Q: What are the two sequences?

A: The target is a DUF6894 domain-containing protein from the Rhizobium/Agrobacterium group, or possibly one domain of it: MTRYFFQIRRGGVTITDEEGDEFDSIDEAHANAIRAVRELLAARIKNGAMILDEHMEIRDETGALVVAVSFHDVIKRHLGR

The starting binder is an antibody Fv: VH: QVQLQESGPGLVAPSQSLSITCTVSGFSLTYNGVNWVRQPPGKGLEWLGMIESDGDTYYNSALKSRLSISKDNSKSQVFLKMNSLHTDDTARYYCARGQSSFLDYWGQGTTVTVSS VL: DIVLTQSPASLSASVGETVTITCRASGNVGTELAWYQQKQGKSPQLLVYYASFLGDGVPSRFSGSGSGTQYSLKINSLQPDDFGSYYCQHGDSDLWTFGGGTKLEIK

Folding the sequences together gives this model.
């Protein structure tokens, strides 16, 4: 179990994840990040909000960037190639 | 600690093929992609292509017919192959860890000279 | 395809000065723009990503700004170690490109 932190970069602003969550692997943390981004995108669409340039960063306990997930890339996968 | 290291042939004859191996450590190819970038002597950076974590590959359109990128996740290795070399392909070749739209860690690069 | 045009191609400045390097995109790239520093004989190093966020370990005297098609890298209080080349870069899900570079020489 390793703790990962999921923060959002949006228009020069950072929304931090102070608590983080524990996962057995980074692959599970990455899958969780993608699911979380899908939920946020679904909520944006439901509320009539624009989908902006946003990214979810997965950071480890040292604060190092492990992987960044682009909201635009996630929605593109659902639009086809 | 994230590291990437390129290993290539050094000197290659024109019309032959180039093969470079990028060995990575400190991260897994199952959640980050790797990009290839080259720099001819005294010139700027040129993006060659990338392989994403899921195995999808993308190439610079001007070079696509000559390039192939593959990987072996279990060996933590990414491979660049370029066919039909010309002297203009002389450059320093880098691999770099890709995030969604930027390259956060770079290898030291390997110089390839294409000369008869 | 997106083309990135950097200016100036080269410049000279004194230690302690503030310099600004610009990057113009041929189409809207949003925040998907990064800046790299390459010291002579070394690999490029990430300075800025998503247009305005500093890479890990990058000194705060570096800053990025811009949106749409116009972007800038600003270096406050120029140090001797800052000479070298600077590149902007755009990447999306399938196509990446670099600007032509800016060579910064310290007087």
């Amino acid at each position: 179990m390793t703790r990962y932190f999921f923060q959002i970069r949006r228009g020069g602003v950072t929304i931090t994840d102070e608590e983080g969550d524990e996962f057995d692997s980074i692959d599970e943390a990455h899958a969780n990040a993608i699911r979380a981004v899908r939920e946020l995108l679904a909520a944006r669409i439901k509320n009539g909000a624009m989908i902006l340039d946003e990214h979810m960063e997965i950071r480890d306990e040292t604060g190092a960037l492990v992987v960044a997930v682009s909201f635009h890339d996630v929605i593109k996968r659902h639009l086809g190639r | 600690q994230v590291q990437l290291q390129e290993s290539g042939p050094g000197l290659v004859a024109p019309s032959q093929s180039l093969s470079i191996t990028c060995t990575v450590s400190g991260f897994s190819l199952t959640y980050n992609g790797v990009n290839w970038v080259r720099q001819p002597p005294g010139k700027g950076l040129e993006w060659l292509g990338m392989i994403e974590s899921d195995g999808d590959t993308y190439y610079n359109s001007a070079l696509k017919s000559r390039l192939s990128i593959s990987k072996d996740n279990s060996k933590s290795q990414v491979f660049l192959k370029m066919n039909s070399l010309h002297t203009d392909d002389t450059a320093r070749y880098y691999c770099a860890r890709g995030q969604s739209s930027f390259l956060d860690y770079w290898g030291q690069g390997t110089t390839v000279t294409v000369s008869s | 395809d997106i083309v990135l045009t950097q200016s100036p191609a080269s410049l000279s400045a004194s230690v302690g000065e503030t310099v600004t390097i610009t990057c113009r995109a041929s189409g809207n790239v949003g925040t998907e723009l990064a800046w790299y520093q390459q010291k002579q004989g070394k690999s490029p190093q990430l300075l800025v990503y998503y247009a305005s966020f500093l890479g890990d370990g990058v000194p705060s005297r570096f800053s990025g700004s811009g949106s749409g098609t116009q972007y800038s890298l600003k270096i406050n209080s120029l140090q001797p170690d800052d000479f070298g080349s600077y590149y902007c870069q755009h990447g999306d899900s399938d196509l990446w490109t670099f600007g032509g570079g800016t060579k910064l020489e310290i007087k």

Q: What does the site look like?

A: Target strands present a hydrophobic stretch, Leu65 to Ala68, and a polar patch of Arg9, His55, Glu57 and Arg59. Loops add Gly11, Gly12 and Asp53, while helices supply Ile26, Asp27, His30, Asp73, Lys76 and Arg77.

Target residues have no prefix; H: and L: mark the antibody's heavy and light chains, each numbered sequentially. Every structure, and every gain, loss or tie, is a computed estimate rather than a measurement. Each mutant is compared with the parent, the best design so far.

Q: What does H:Arg97→Asn do in CDR-H3?

A: It ranks far worse. The arginine hydrogen-bonds to the backbone of Leu65. Asparagine may be too short to reach, but the mutant cannot be placed reliably on the target, so its contacts are unknown.

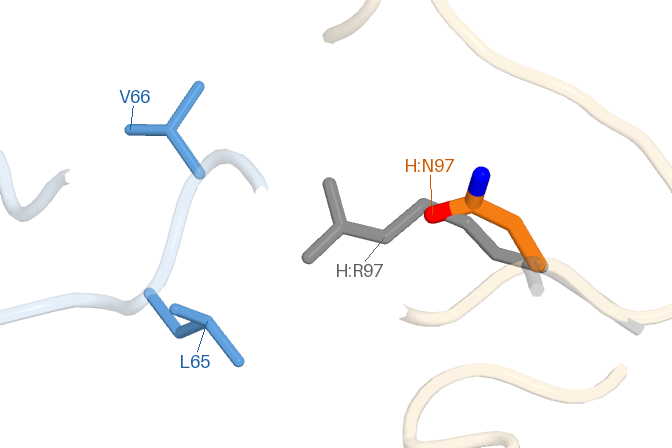
H:Arg97→Asn overlaid on the parent's pose near Leu65 and Val66, with the old side chain gray, the new one orange and target residues blue. The close-ups each come from a single predicted structure, whose polar contacts are dashed; the description keeps to bonds found in a majority of the models.

Q: And H:Gln99→Ala, in the same loop?

A: The predicted effect is negative. Glutamine lies against Leu65, Val67 and Ala68 and hydrogen-bonds to the backbone of Val66 and Ala68. Alanine only grazes Leu65, and a new contact between L:Phe53 and Gly11 apparently cannot compensate.

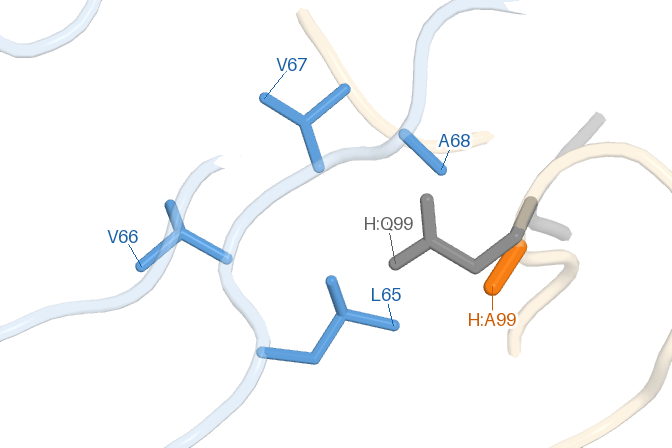
H:Gln99→Ala beside Leu65, Val66, Val67 and Ala68.

Q: How does H:Tyr31→Phe fare in CDR-H1?

A: This mutant ranks worse. Tyrosine rests against Ile26 and Val66, whereas phenylalanine keeps Ile26 but trades Val66 for Asp27 and His30. The hydroxyl may help hold the ring toward the strand.

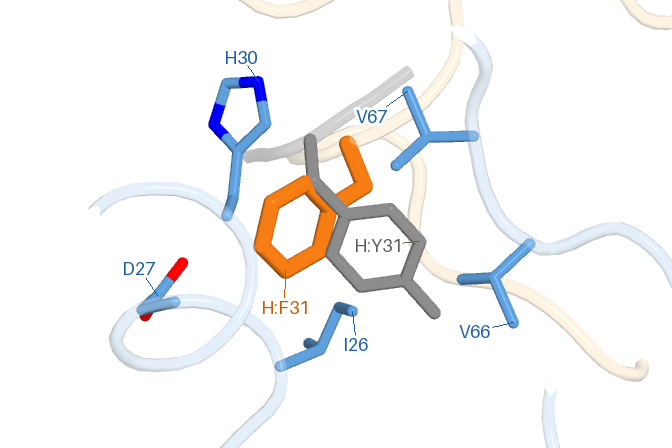
H:Tyr31→Phe among Ile26, Asp27, His30, Val66 and Val67.

Q: What about H:Gln99→Gly?

A: The swap is predicted to impair binding. Glutamine's packing and backbone hydrogen bonds give way to no lasting contact. As with alanine, the likely problem is losing an amide that can pair with the target's exposed backbone.

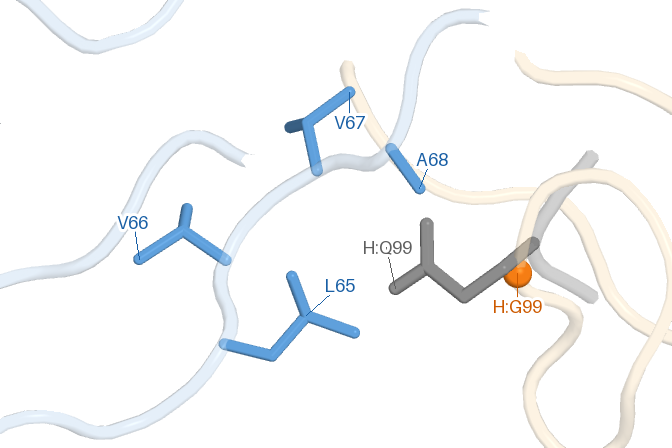
H:Gln99→Gly alongside Leu65 through Ala68.

Q: What happens with L:Thr31→His in CDR-L1?

A: It ranks better and becomes the parent. Threonine touches Asp53 and hydrogen-bonds to it through the backbone. Histidine keeps that bond and settles against Gly11, where the lack of a side chain plausibly leaves room for a ring. H:Ser100 and L:Tyr50 also gain hydrogen bonds to His55, and L:Glu32 packs against Asp53, so the benefit may be partly indirect.

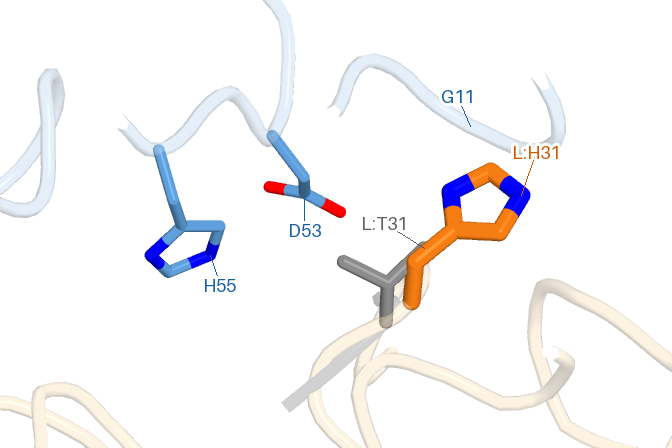
L:Thr31→His with Gly11, Asp53 and His55.

Q: What comes of H:Glu52→Arg in CDR-H2?

A: The predicted effect is positive, and the swap is carried forward. Glutamate forms a salt bridge with Arg77. Arginine bridges to Asp73 instead, while lying against Arg77 despite their like charges. H:Asp56 takes over the bridge to Arg77, and L:Ser93 gains contact with Asp73. Pairing with both the acid and the base on this helix probably outweighs the repulsion.

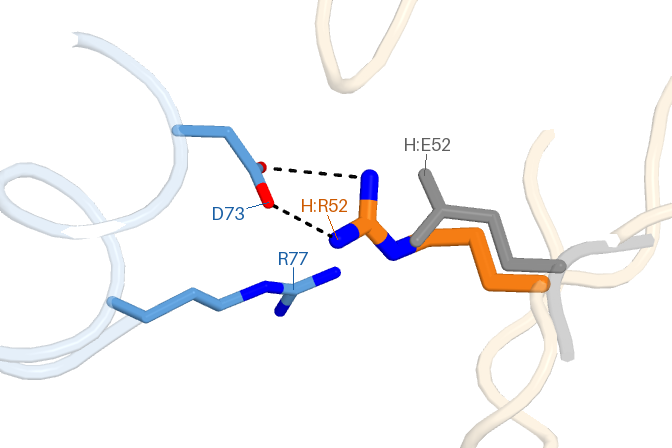
H:Glu52→Arg next to Asp73 and Arg77.

Q: How about L:Tyr50→Asp in CDR-L2?

A: This is predicted to impair binding greatly. Tyrosine lies against Arg9 and His55, hydrogen-bonding to the latter. Aspartate gains a salt bridge with Arg9 but leaves His55. The hydrogen bonds from L:His31 to Asp53 and from L:Glu32 to His55 also disappear. Charge pairing seems a poor substitute for filling this space.

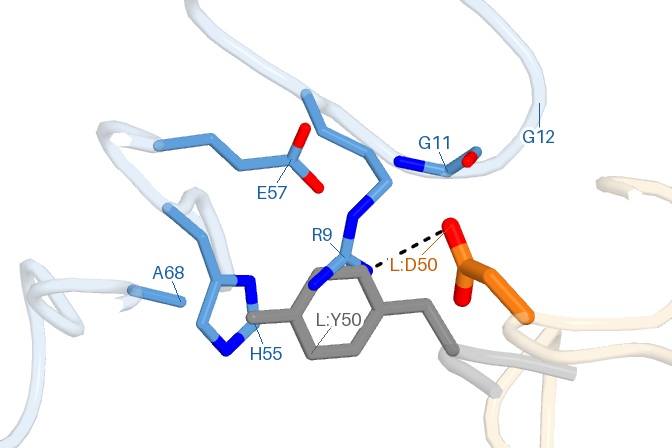
L:Tyr50→Asp with Arg9, His55, Glu57 and nearby target residues.

Q: What does H:Tyr31→Phe do in the current parent?

A: Here it ranks worse. Tyrosine now touches Ile26, His30, Val66 and Val67, while phenylalanine sits against Ile26, Asp27 and His30, again leaving the valines. H:Thr30 also loses its hydrogen bond to Asp27, consistent with the hydroxyl helping to position this loop.

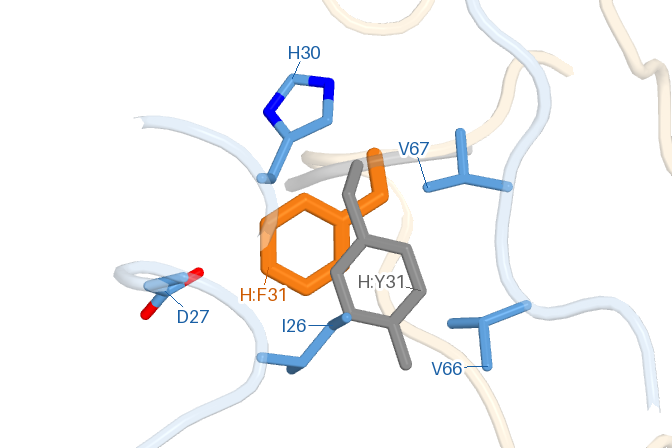
H:Tyr31→Phe shown with Ile26, Asp27, His30, Val66 and Val67.

Q: And H:Phe102→Tyr in CDR-H3?

A: The predicted effect is strongly negative. Phenylalanine packs against Leu65, but tyrosine merely brushes Leu65 and Glu57. H:Gln99 loses its Val66 hydrogen bond and its contact with Val67, and H:Ser100 leaves Ala68. The added hydroxyl may fit poorly in this hydrophobic spot and displace the loop.

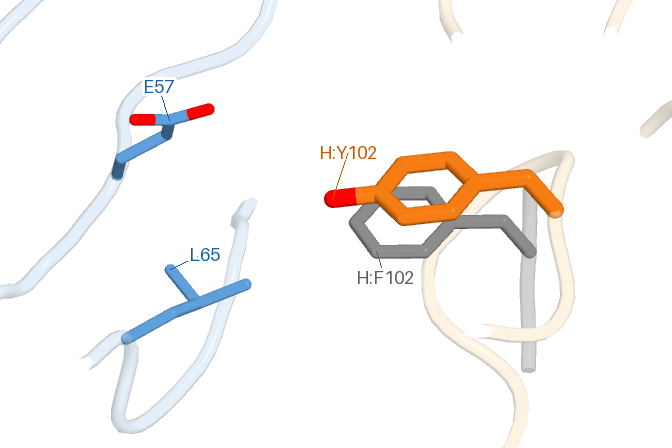
H:Phe102→Tyr near Glu57 and Leu65.

Q: Where does L:Tyr50→Pro land?

A: It ranks far worse. Proline touches His55 but loses tyrosine's hydrogen bond to it and the contact with Arg9. Neighboring L:Tyr49 also loses its hydrogen bonds to Arg9 and Glu57, suggesting that proline's constrained backbone distorts this segment.

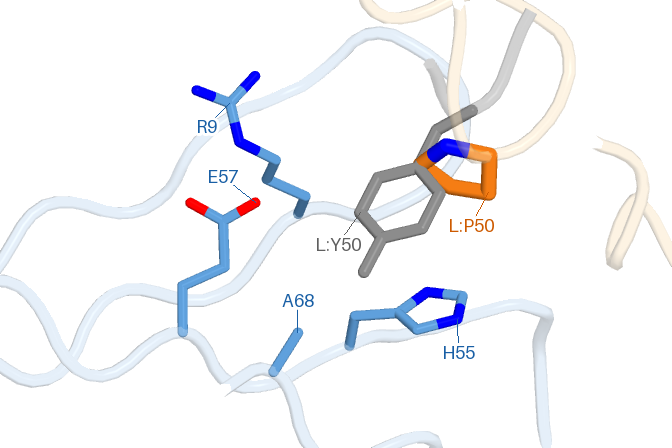
L:Tyr50→Pro with Arg9, His55, Glu57 and Ala68.

Q: What is the effect of H:Asn32→Thr in CDR-H1?

A: It ranks about the same, so the parent stays. Asparagine hydrogen-bonds to the Val66 backbone in the starting design, but in this parent only skims Val66 and Val67. Threonine packs against Val67, and L:Phe53 picks up Val13, with no evident net benefit.

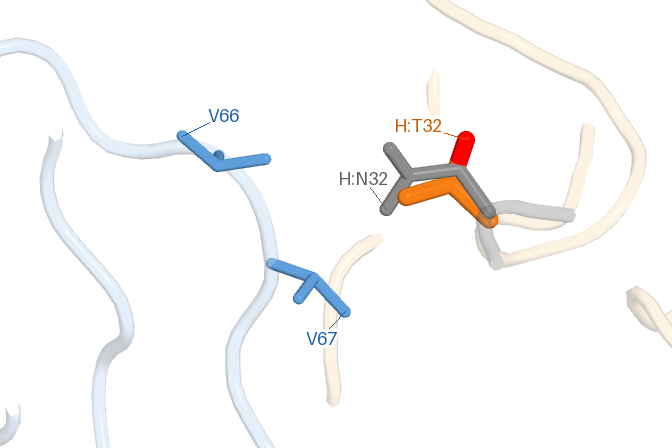
H:Asn32→Thr beside Val66 and Val67.

Q: And L:Ser93→Glu in CDR-L3?

A: The predicted effect is neutral, and the swap is not kept. Serine touches Asp73 and hydrogen-bonds to Lys76. Glutamate makes a salt bridge with Lys76 and hydrogen bonds to His72 and the Asp73 backbone. However, its charge sits close to that of Asp73, which may cancel the gains.

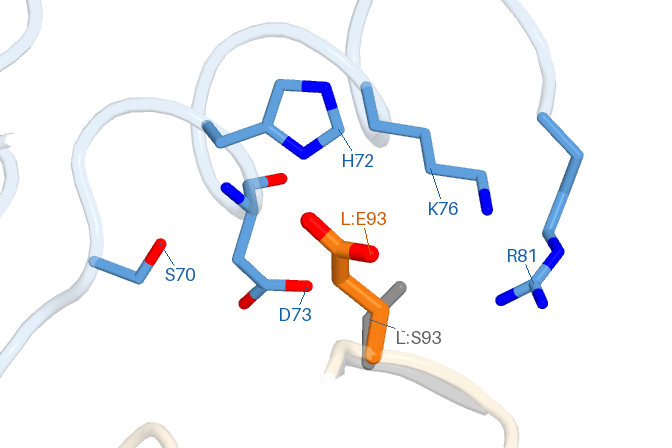
L:Ser93→Glu with His72, Asp73, Lys76 and nearby target residues.

Q: What does H:Ser101→Ala do in CDR-H3?

A: The mutant ranks far worse. Serine has only marginal contact with His55, and alanine has no persistent contact. Yet the pose shifts, and the H:Arg52 salt bridge to Asp73 and the H:Thr30 hydrogen bond to Asp27 are lost. Serine's own contacts do not explain this; its hydroxyl may support the loop's shape.

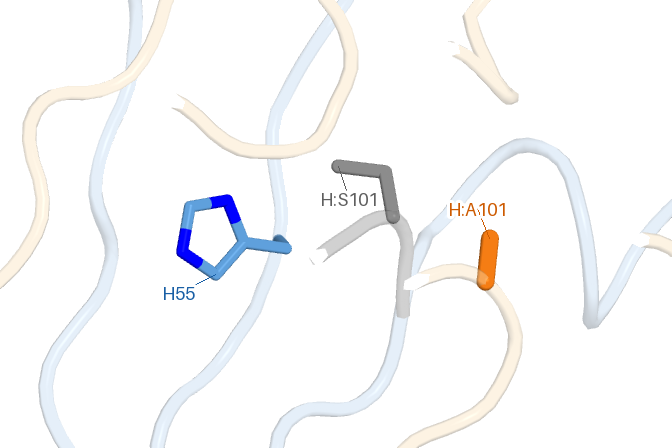
H:Ser101→Ala near His55.

Q: How does L:Tyr50→Leu fare?

A: It is predicted to improve binding and becomes the parent. Leucine gives up the hydrogen bond to His55 but stays against both Arg9 and His55, which neither aspartate nor proline does. Packing is gained between H:Phe102 and Ala68, L:Glu32 and His55, and L:Phe53 and Gly11, although L:Ser93 loses its Lys76 hydrogen bond and its packing against Asp73. A compact hydrophobic side chain may fill the space while letting its neighbors settle closer.

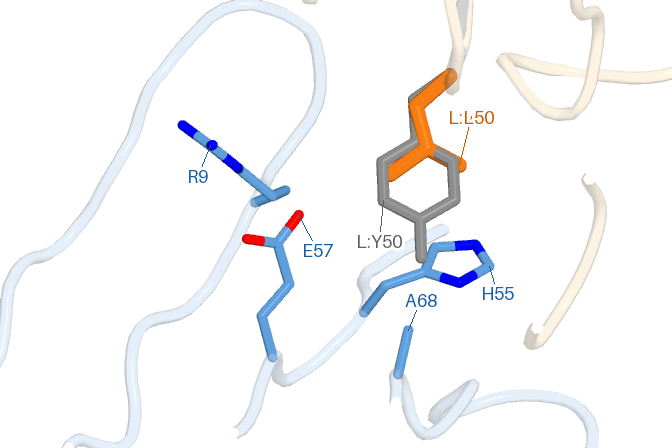
L:Tyr50→Leu with Arg9, His55, Glu57 and Ala68.

Q: What about L:Tyr49→Ile, in the framework just before CDR-L2?

A: The predicted effect is heavily negative. Tyrosine rests against Glu57 and hydrogen-bonds to Arg9, Glu57 and Arg59. Isoleucine's side chain cannot make such bonds, a likely cause, though the mutant's placement is too uncertain to read its contacts.

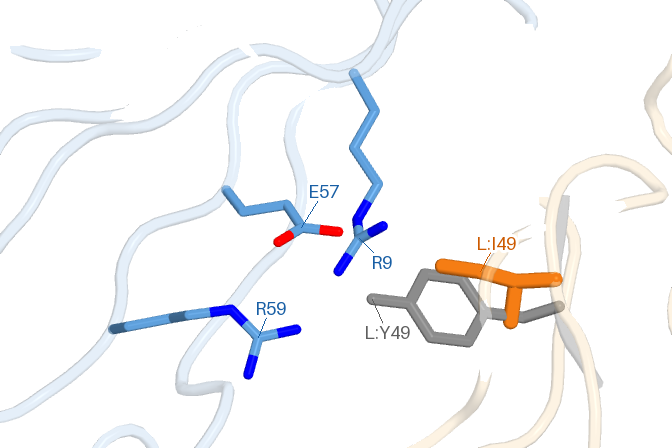
L:Tyr49→Ile with Arg9, Glu57 and Arg59.

Q: And H:Gln99→Gly in this parent?

A: It ranks far worse, a larger penalty than in the starting design. Glycine again holds no stable contact, giving up the packing against Leu65 and Val67 and the backbone bonds to Val66 and Ala68. Contacts gained by H:Asn32 with Val67 and by L:Ser93 with Asp73 and Lys76 apparently cannot replace them.

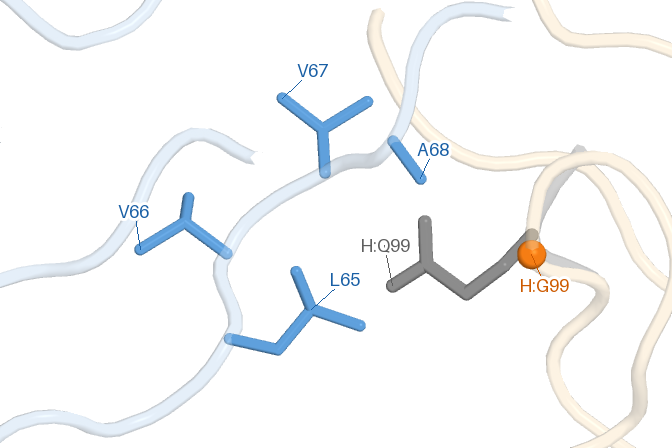
H:Gln99→Gly next to Leu65, Val66, Val67 and Ala68.

Q: Which design is best overall?

A: The one combining L:Thr31→His, H:Glu52→Arg and L:Tyr50→Leu. It ranks far better than the start, and its interface is predicted with confidence.

Its sequence is: VH: QVQLQESGPGLVAPSQSLSITCTVSGFSLTYNGVNWVRQPPGKGLEWLGMIRSDGDTYYNSALKSRLSISKDNSKSQVFLKMNSLHTDDTARYYCARGQSSFLDYWGQGTTVTVSS VL: DIVLTQSPASLSASVGETVTITCRASGNVGHELAWYQQKQGKSPQLLVYLASFLGDGVPSRFSGSGSGTQYSLKINSLQPDDFGSYYCQHGDSDLWTFGGGTKLEIK

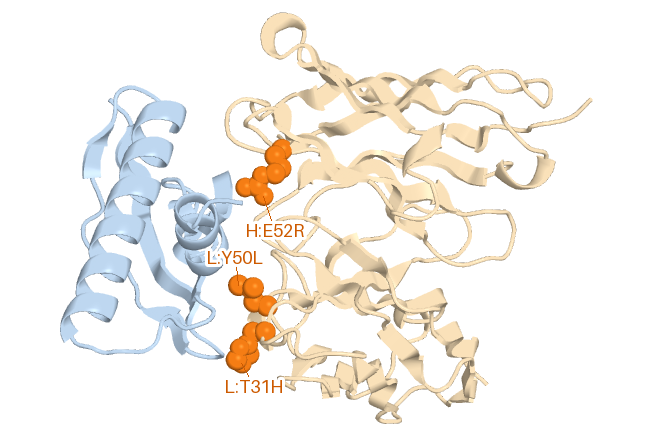
The final complex, with the target pale blue, the binder pale orange and side chains that differ from the start as orange spheres.

Q: What does this target want from a binder?

A: Along Leu65 to Ala68, the predictions favor long polar side chains that reach the backbone, H:Arg97 and H:Gln99, with nonpolar H:Phe102 and the hydroxyl-bearing ring of H:Tyr31 alongside. At the polar patch, they favor L:Tyr49 for hydrogen bonds, hydrophobic L:Leu50 against Arg9 and His55, and the ring of L:His31 at Gly11. At Asp73 and Arg77, they favor the complementary charges of H:Arg52 and H:Asp56.

They disfavor shortening H:Arg97 or H:Gln99, stripping the hydroxyl from H:Tyr31 or H:Ser101, adding one to H:Phe102, replacing L:Tyr49 with isoleucine, and putting aspartate or proline at L:50. Extra contacts at H:32 or L:93 bring no predicted gain, and a new salt bridge appears to help only when the surrounding fit survives.